User: What surface does this binder cover on VirF, the virulence regulon transcriptional activator from Bacteroidota?

Target sequence: MLSNNESLYPILFDFAEPWKIDLLEFLNENYHEDFSMEQIASLTGRSLATFKRDFKKISNLTPQKWLIKKRLEMAYVKLKEEKKKVQEVCTKVGFKNLSHFSTAFKRQYGVPPTEV

Starting binder: MSEKAEEFRKYLKEKLAKMGGKKEDHLELIRAFLEATRKSGVTKKELEEFLQVFQEVLRLLKEKYRRNQ

Co-folded model of the target and the binder:
């Protein structure tokens, strides 16, 4: 079967670089860390240019906007489903300033984090 | 480099010696980096040094993988 499916070789060839990890997996696991784009690229085995190219396959947002959105999504889950305190959640998802967190959260969800 | 970064280098190189050059090995290096950087008292300068060590060891892992092909 494999010998009769030549279209698989380019796909398998793309996985020949095991030192490049799944970028989306890394971002979903590490959204709360204060890494620069250069550091994310390096940790995932990419040049900055390769990181930007691969990131476009994930989202039309800039990487910075994507991370803010992800942090707010995880904040919503922690507030709503885990019933955690607003200050604790702010810190845990990677915001350092409660005022900035509250403003961004309200912009994304229409209500401040205290009303979730 | 700081003393912490040299200890981190030794630790990662010991891990590398046991690695066969697989994708899981890259993830293990990332976990070791994250654990080291989360410890109390790690300065910004030390964090940058840890990243330099990580990049060095990742390059060596890539070479190990290519030799095994």
């Amino acid at each position: 079967m494999l010998s009769n499916n030549e279209s698989l070789y380019p796909i398998l060839f793309d996985f020949a670089e095991p030192w490049k990890i799944d970028l989306l997996e890394f971002l979903n696991e590490n959204y709360h860390e204060d890494f620069s784009m250069e550091q994310i690229a390096s940790l995932t085995g990419r040049s900055l240019a390769t990181f930007k190219r691969d990131f476009k396959k994930i989202s039309n947002l800039t990487p910075q906007k994507w991370l803010i959105k992800k942090r707010l999504e995880m904040a919503y889950v922690k507030l709503k489903e885990e019933k955690k305190k607003v200050q604790e959640v702010c810190t845990k998802v990677g915001f350092k300033n409660l005022s900035h967190f509250s403003t961004a959260f309200k912009r994304q969800y229409g209500v401040p984090p205290t009303e979730v | 480099m700081s003393e912490k970064a040299e200890e981190f280098r030794k630790y990662l190189k010991e891990k590398l010696a046991k690695m066969g050059g697989k994708k899981e090995d890259h993830l293990e290096l990332i976990r070791a980096f994250l654990e080291a950087t989360r410890k109390s008292g790690v300065t910004k300068k030390e964090l940058e040094e840890f990243l330099q060590v990580f990049q060095e060891v990742l390059r060596l892992l890539k070479e190990k993988y290519r030799r095994n092909q």

Reply: Its second and third helices cover a largely hydrophobic patch, including the target's Pro18, Trp19, Ile21, Phe35 and Leu43. The structures here are models, so every binding effect is a prediction rather than a measurement.

User: The first round pairs G21H with H26Y. Binder loop residue Gly21 has no steady contact, while His26 hydrogen-bonds to the target's Trp19 and Leu43 backbones and packs there. Is this worth synthesizing for tighter binding?

Reply: No, predicted binding is worse. No reliable pose emerges. Tyrosine may not fit histidine's niche, though either replacement could be responsible.

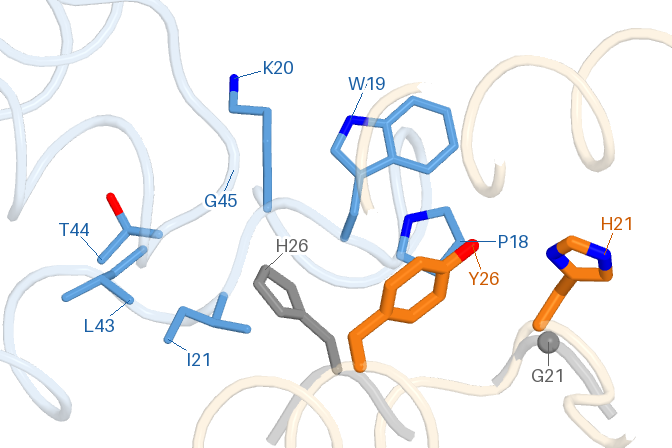
G21H and H26Y near target Trp19 and Leu43, with old side chains gray, new ones orange and target residues blue. Throughout, dashed lines are the polar contacts of just the one model drawn; the text goes by what most predictions agree on, which may be fewer bonds.

User: Leu58, on the third helix, grazes target Trp19, Ser42 and Gly45. After L58W, how well does it bind?

Reply: Probably less well. Its placement becomes uncertain, perhaps because tryptophan is too bulky.

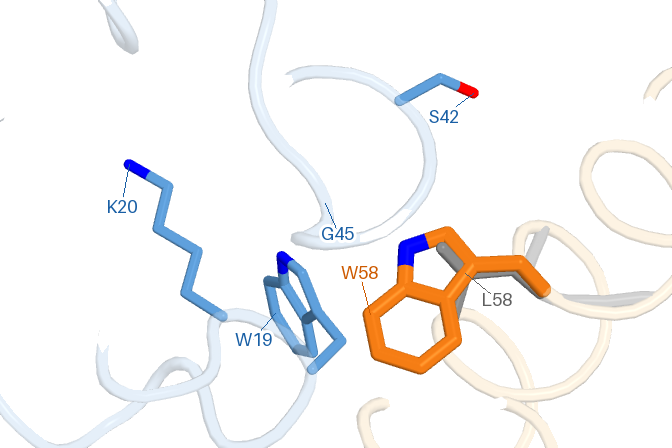
L58W laid onto the baseline pose, near target Trp19, Ser42 and Gly45.

User: Good or bad for binding: L27F with K62Y? Leu27 rests on target Ile21, and Lys62 on Trp19.

Reply: Very good, by prediction, and this becomes the baseline. The binder shifts: Phe27 meets target Ile21 and Glu25, Tyr62 meets Phe13 and Phe15, and binder Lys23 hydrogen-bonds to Pro18's backbone. The rings plausibly bury more hydrophobic surface.

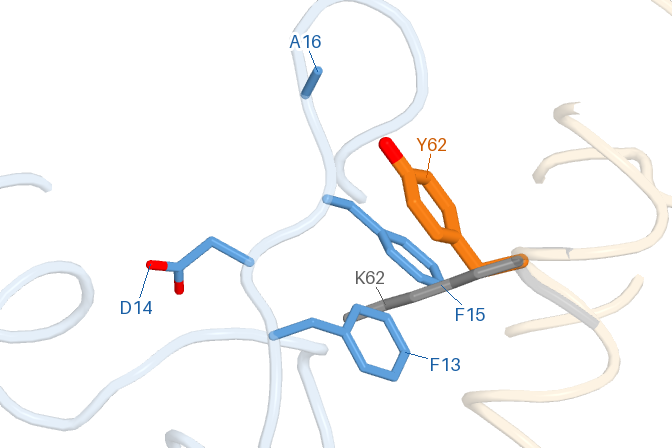
K62Y near target Phe13 and Phe15, with the old binder laid onto the new pose.

User: How does F33I with L58A fare against that baseline? Binder Phe33 contacts target Leu43, and Leu58 now contacts Phe15.

Reply: Far worse in the models, with no dependable pose. Shrinking both side chains may leave gaps.

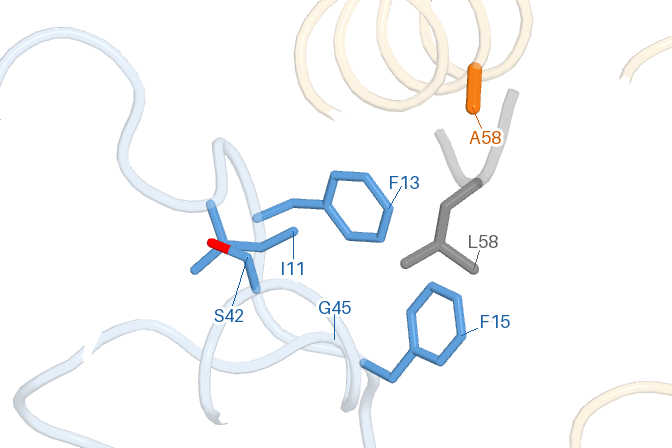
L58A laid onto the baseline pose, near target Phe13 and Phe15.

User: Is Y62L with Q69Y worth making? Tyr62 lies against target Phe13 and Phe15, and terminal Gln69 brushes Trp19.

Reply: No, it probably binds much worse. The binder shifts, Leu62 moves to target Trp19, Tyr69 finds no steady partner, and Lys23 loses its Pro18 bond. Losing the ring at 62 is a plausible cause.

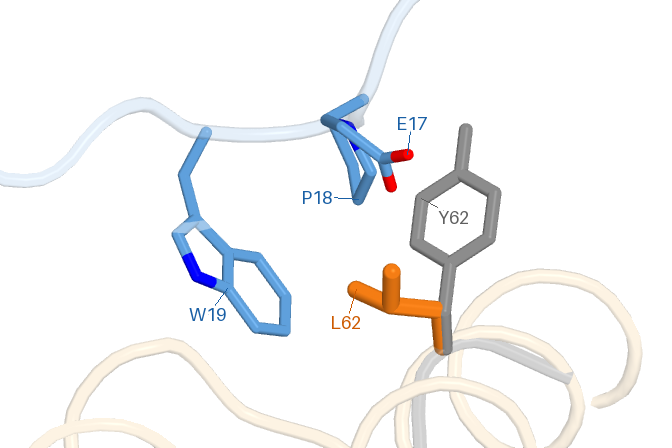
Y62L near target Pro18 and Trp19, with the old binder laid onto the new pose.

User: And after Y62K alone, replacing the ring that touches those phenylalanines?

Reply: Expect far weaker binding, with no trustworthy pose. This isolates Tyr62's importance alongside Phe27: flexible, charged lysine probably suits the aromatic patch poorly.

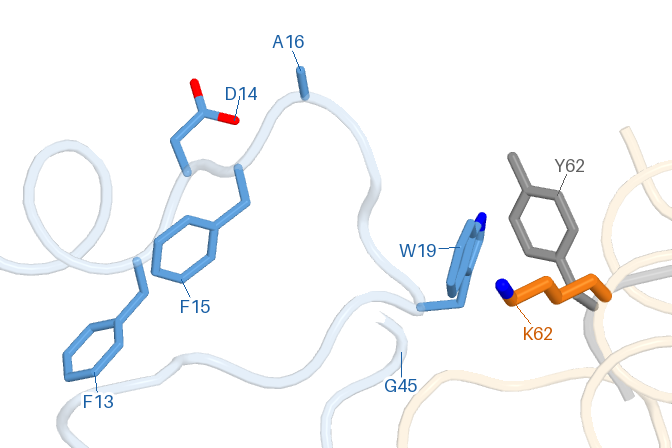
Y62K near target Phe13, Phe15 and Trp19.

User: Good or bad: E48K with L58I? Glu48 has no steady partner, and Leu58 touches target Phe15.

Reply: Very bad, as modelled, and the binder's position is unresolved. Isoleucine's branching near the backbone may fit poorly, but the charge reversal could also matter.

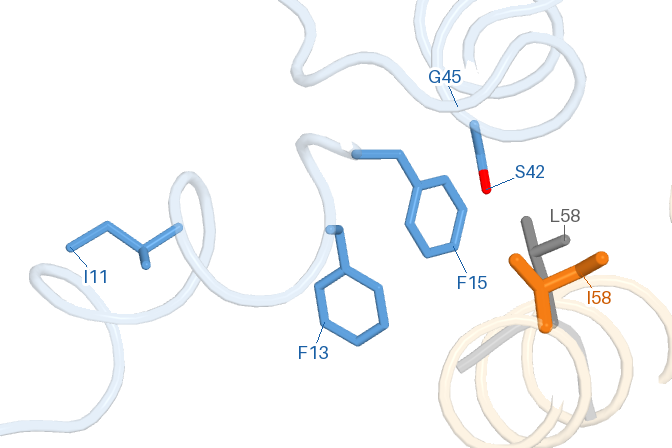
L58I near target Phe13 and Phe15.

User: How does L34V fare? Leu34, on the second helix, sits against target Glu33 and Phe35.

Reply: It fares better in the predictions and becomes the baseline. Valine keeps both partners. Binder Phe27 gains target Phe26, Arg31 forms a salt bridge with Glu29, and Tyr62 hydrogen-bonds to Ala16's backbone. The smaller side chain may let the helices settle closer.

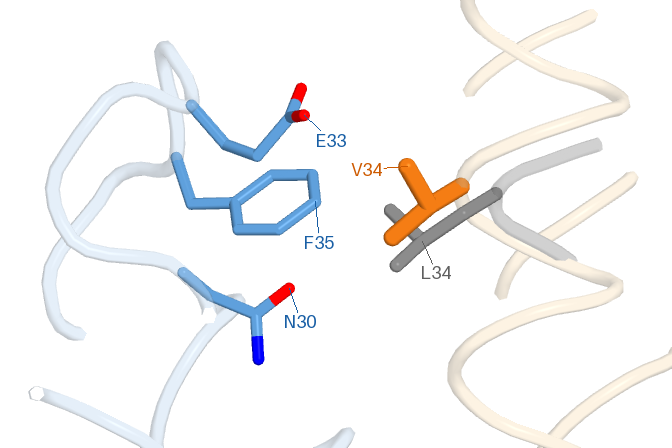
L34V near target Glu33 and Phe35.

User: Is L58V with Y65E worth synthesizing? Leu58 contacts target Phe15, and Tyr65 contacts Trp19.

Reply: No, computed binding is far worse. Val58 switches to target Phe13, Glu65 stays on Trp19, and binder Lys23 loses Trp19 and Lys20. Both replacements plausibly reduce hydrophobic cover.

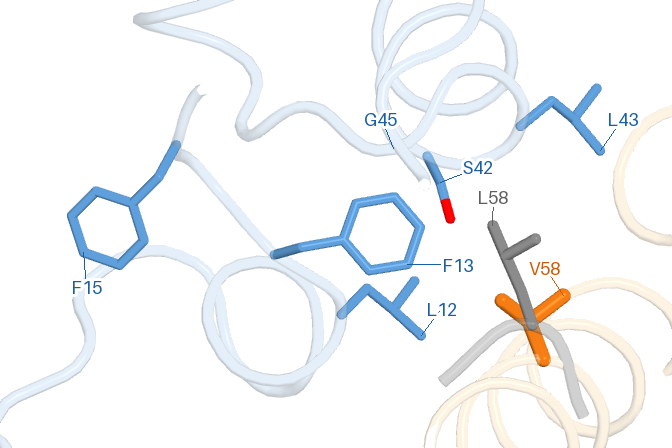
L58V near target Phe13 and Phe15.

User: Tyr65 and Arg66 both lean on target Trp19. How well does it bind after Y65F and R66N?

Reply: Probably about as well, so the baseline stays. Phe65 keeps the contact, Asn66 scarcely reaches, and Tyr62's Ala16 bond disappears. The hydroxyl at 65 seems dispensable.

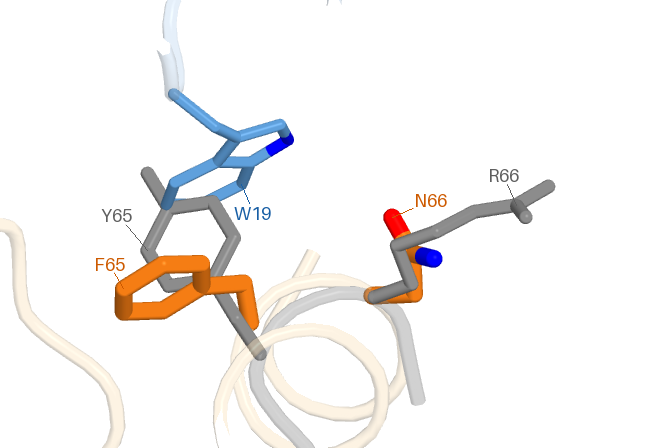
Y65F and R66N beside target Trp19.

User: Good or bad: L16F with Y65L? Leu16, on the first helix, has no steady target contact, and Tyr65 touches Trp19.

Reply: Good, according to the models, and both are carried forward. Leu65 packs against target Trp19 and adds a backbone hydrogen bond to it, perhaps by fitting closer. Phe16 also lacks a steady partner but could act through the fold, so the credit cannot be divided.

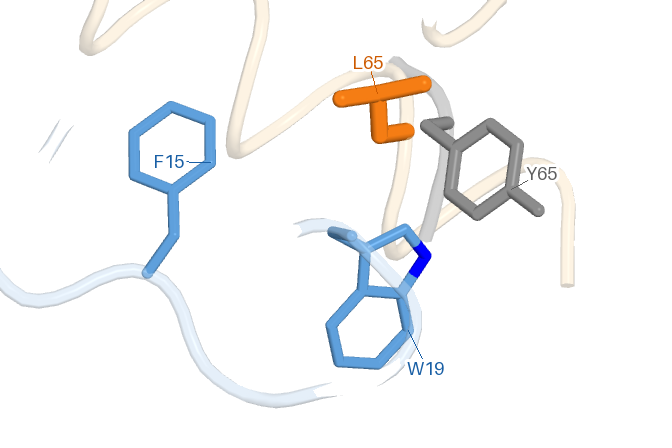
Y65L near target Phe15 and Trp19.

User: How does Q55I with Y62F fare? Gln55 hydrogen-bonds to target Ser42, while Tyr62 touches Phe15 and Trp19 and bonds to Ala16.

Reply: Much worse, by prediction, without a credible pose. Each replacement removes a hydrogen-bonding group, and either loss might matter.

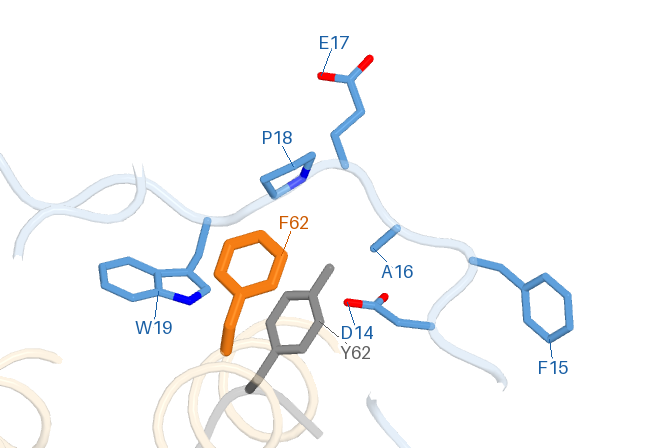
Y62F near target Phe15, Ala16 and Trp19.

User: Is F27Y with F54L worth making? Phe27 contacts target Ile21, Glu25 and Phe26, and Phe54 contacts Leu43.

Reply: No, it probably binds far worse, and its placement is unclear. A buried hydroxyl at 27 or thinner packing at 54 could explain that.

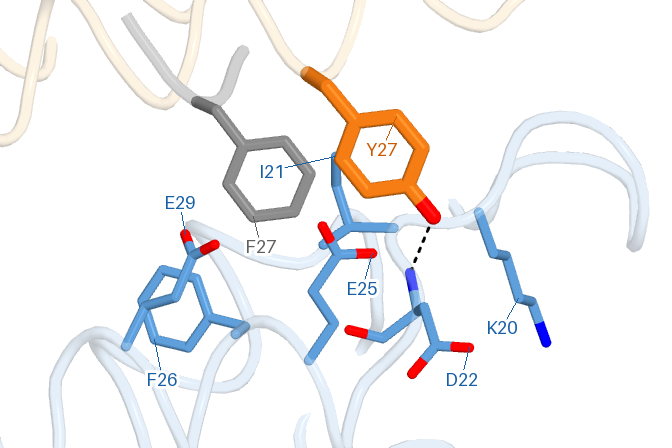
F27Y near target Ile21, Glu25 and Phe26.

User: How is binding after F54V and L65R? Phe54 rests on target Leu43, and Leu65 holds Trp19.

Reply: Probably much weaker. The binder shifts, Val54 hardly reaches Leu43, and Arg65 has no steady contact. Binder Lys23 trades target Pro18, Trp19 and Lys20 for a Glu25 salt bridge, which apparently cannot offset the lost packing.

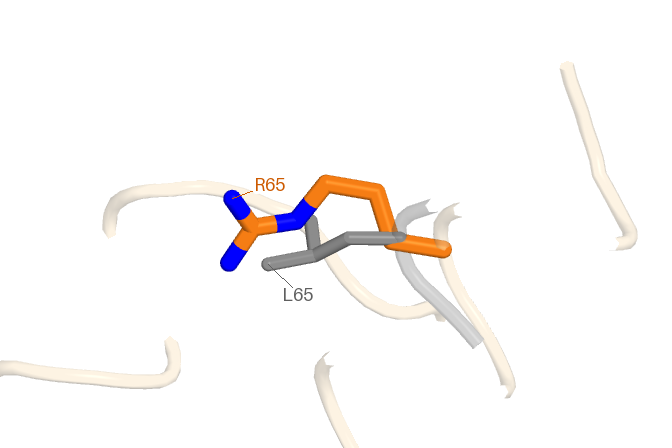
L65R with the old binder laid onto the new pose and no target residue close enough to draw.

User: Good or bad: F54W with Q55L? These binder neighbors touch target Leu43 and hydrogen-bond to Ser42, respectively.

Reply: Very bad in the models, with no convincing pose. Tryptophan may crowd the interface, and leucine's side chain cannot hydrogen-bond.

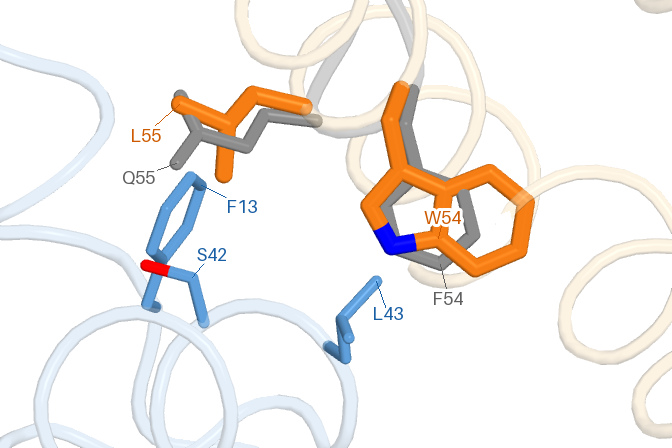
F54W and Q55L laid onto the baseline pose, near target Ser42 and Leu43.

User: How does K23E with L65F fare? Lys23 bonds to the target's Pro18 and Lys20 backbones, and both it and Leu65 touch Trp19.

Reply: Predicted binding is far worse, and the pose is unsettled. Glutamate cannot donate hydrogen bonds to backbone carbonyls. Since phenylalanine at 65 seemed tolerated earlier, K23E is the likelier cause, though it isn't isolated.

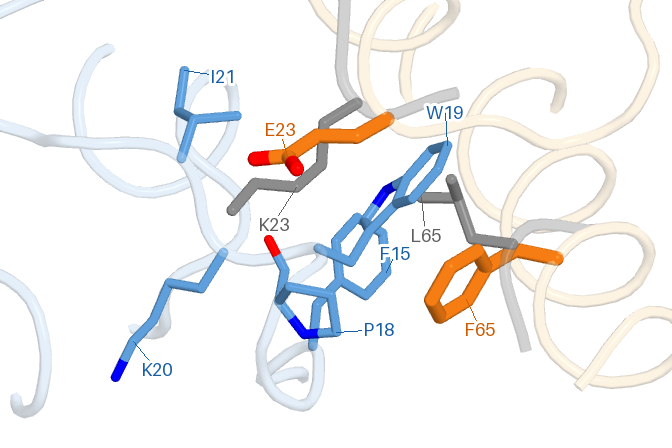
K23E and L65F near target Pro18, Trp19 and Lys20.

User: Binder Ile30 sits against target Phe26. Is I30A worth synthesizing?

Reply: No, expect much weaker binding. Ala30 only skims target Ile21 and Leu43, binder Phe27 loses Phe26, and Lys23 loses its Lys20 bond. Alanine probably leaves a cavity that loosens neighboring contacts.

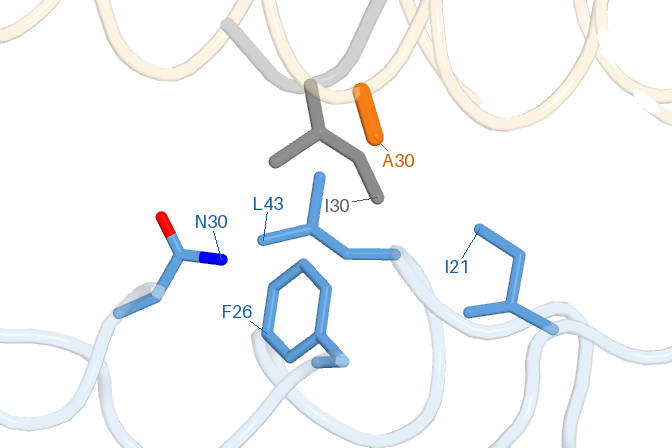
I30A near target Ile21, Phe26 and Leu43.

User: Which design is best overall?

Reply: The one carrying L16F, L27F, L34V, K62Y and Y65L. It is predicted to bind far better than the start, with a confidently modelled interface.

Final binder: MSEKAEEFRKYLKEKFAKMGGKKEDHFELIRAFVEATRKSGVTKKELEEFLQVFQEVLRLLYEKLRRNQ

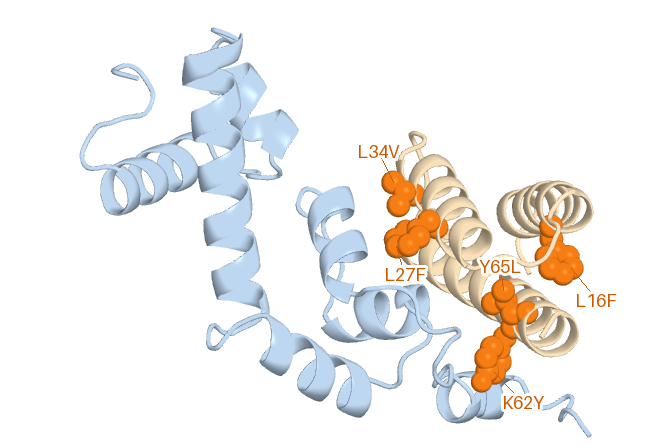
The final complex, with the target pale blue, the binder pale orange and side chains that differ from the start as orange spheres.

User: What does this target want from a binder?

Reply: The predictions favor well-fitted hydrophobic side chains with a few polar anchors. On the binder's second helix, that means Phe27 and Ile30 against target Phe26, Phe33 against Leu43, and compact Val34 against Phe35. On the third, it means Phe54 on target Leu43, Leu58 on Phe15, Tyr62 across Phe15 and Trp19, and an uncharged hydrophobic residue such as Leu65 on Trp19.

The models also favor keeping the hydrogen bonds from binder Lys23, His26 and Tyr62 to the target's backbone, Gln55's bond to Ser42, and the salt bridges from Arg31 and Arg38 to target Glu29 and Glu33.

The clearest predicted things to avoid are alanine at 30, tryptophan at 58 and lysine at 62. Resizing 54, shrinking 58, charging 65 and removing polar anchors also look unfavorable, though that evidence comes from paired replacements.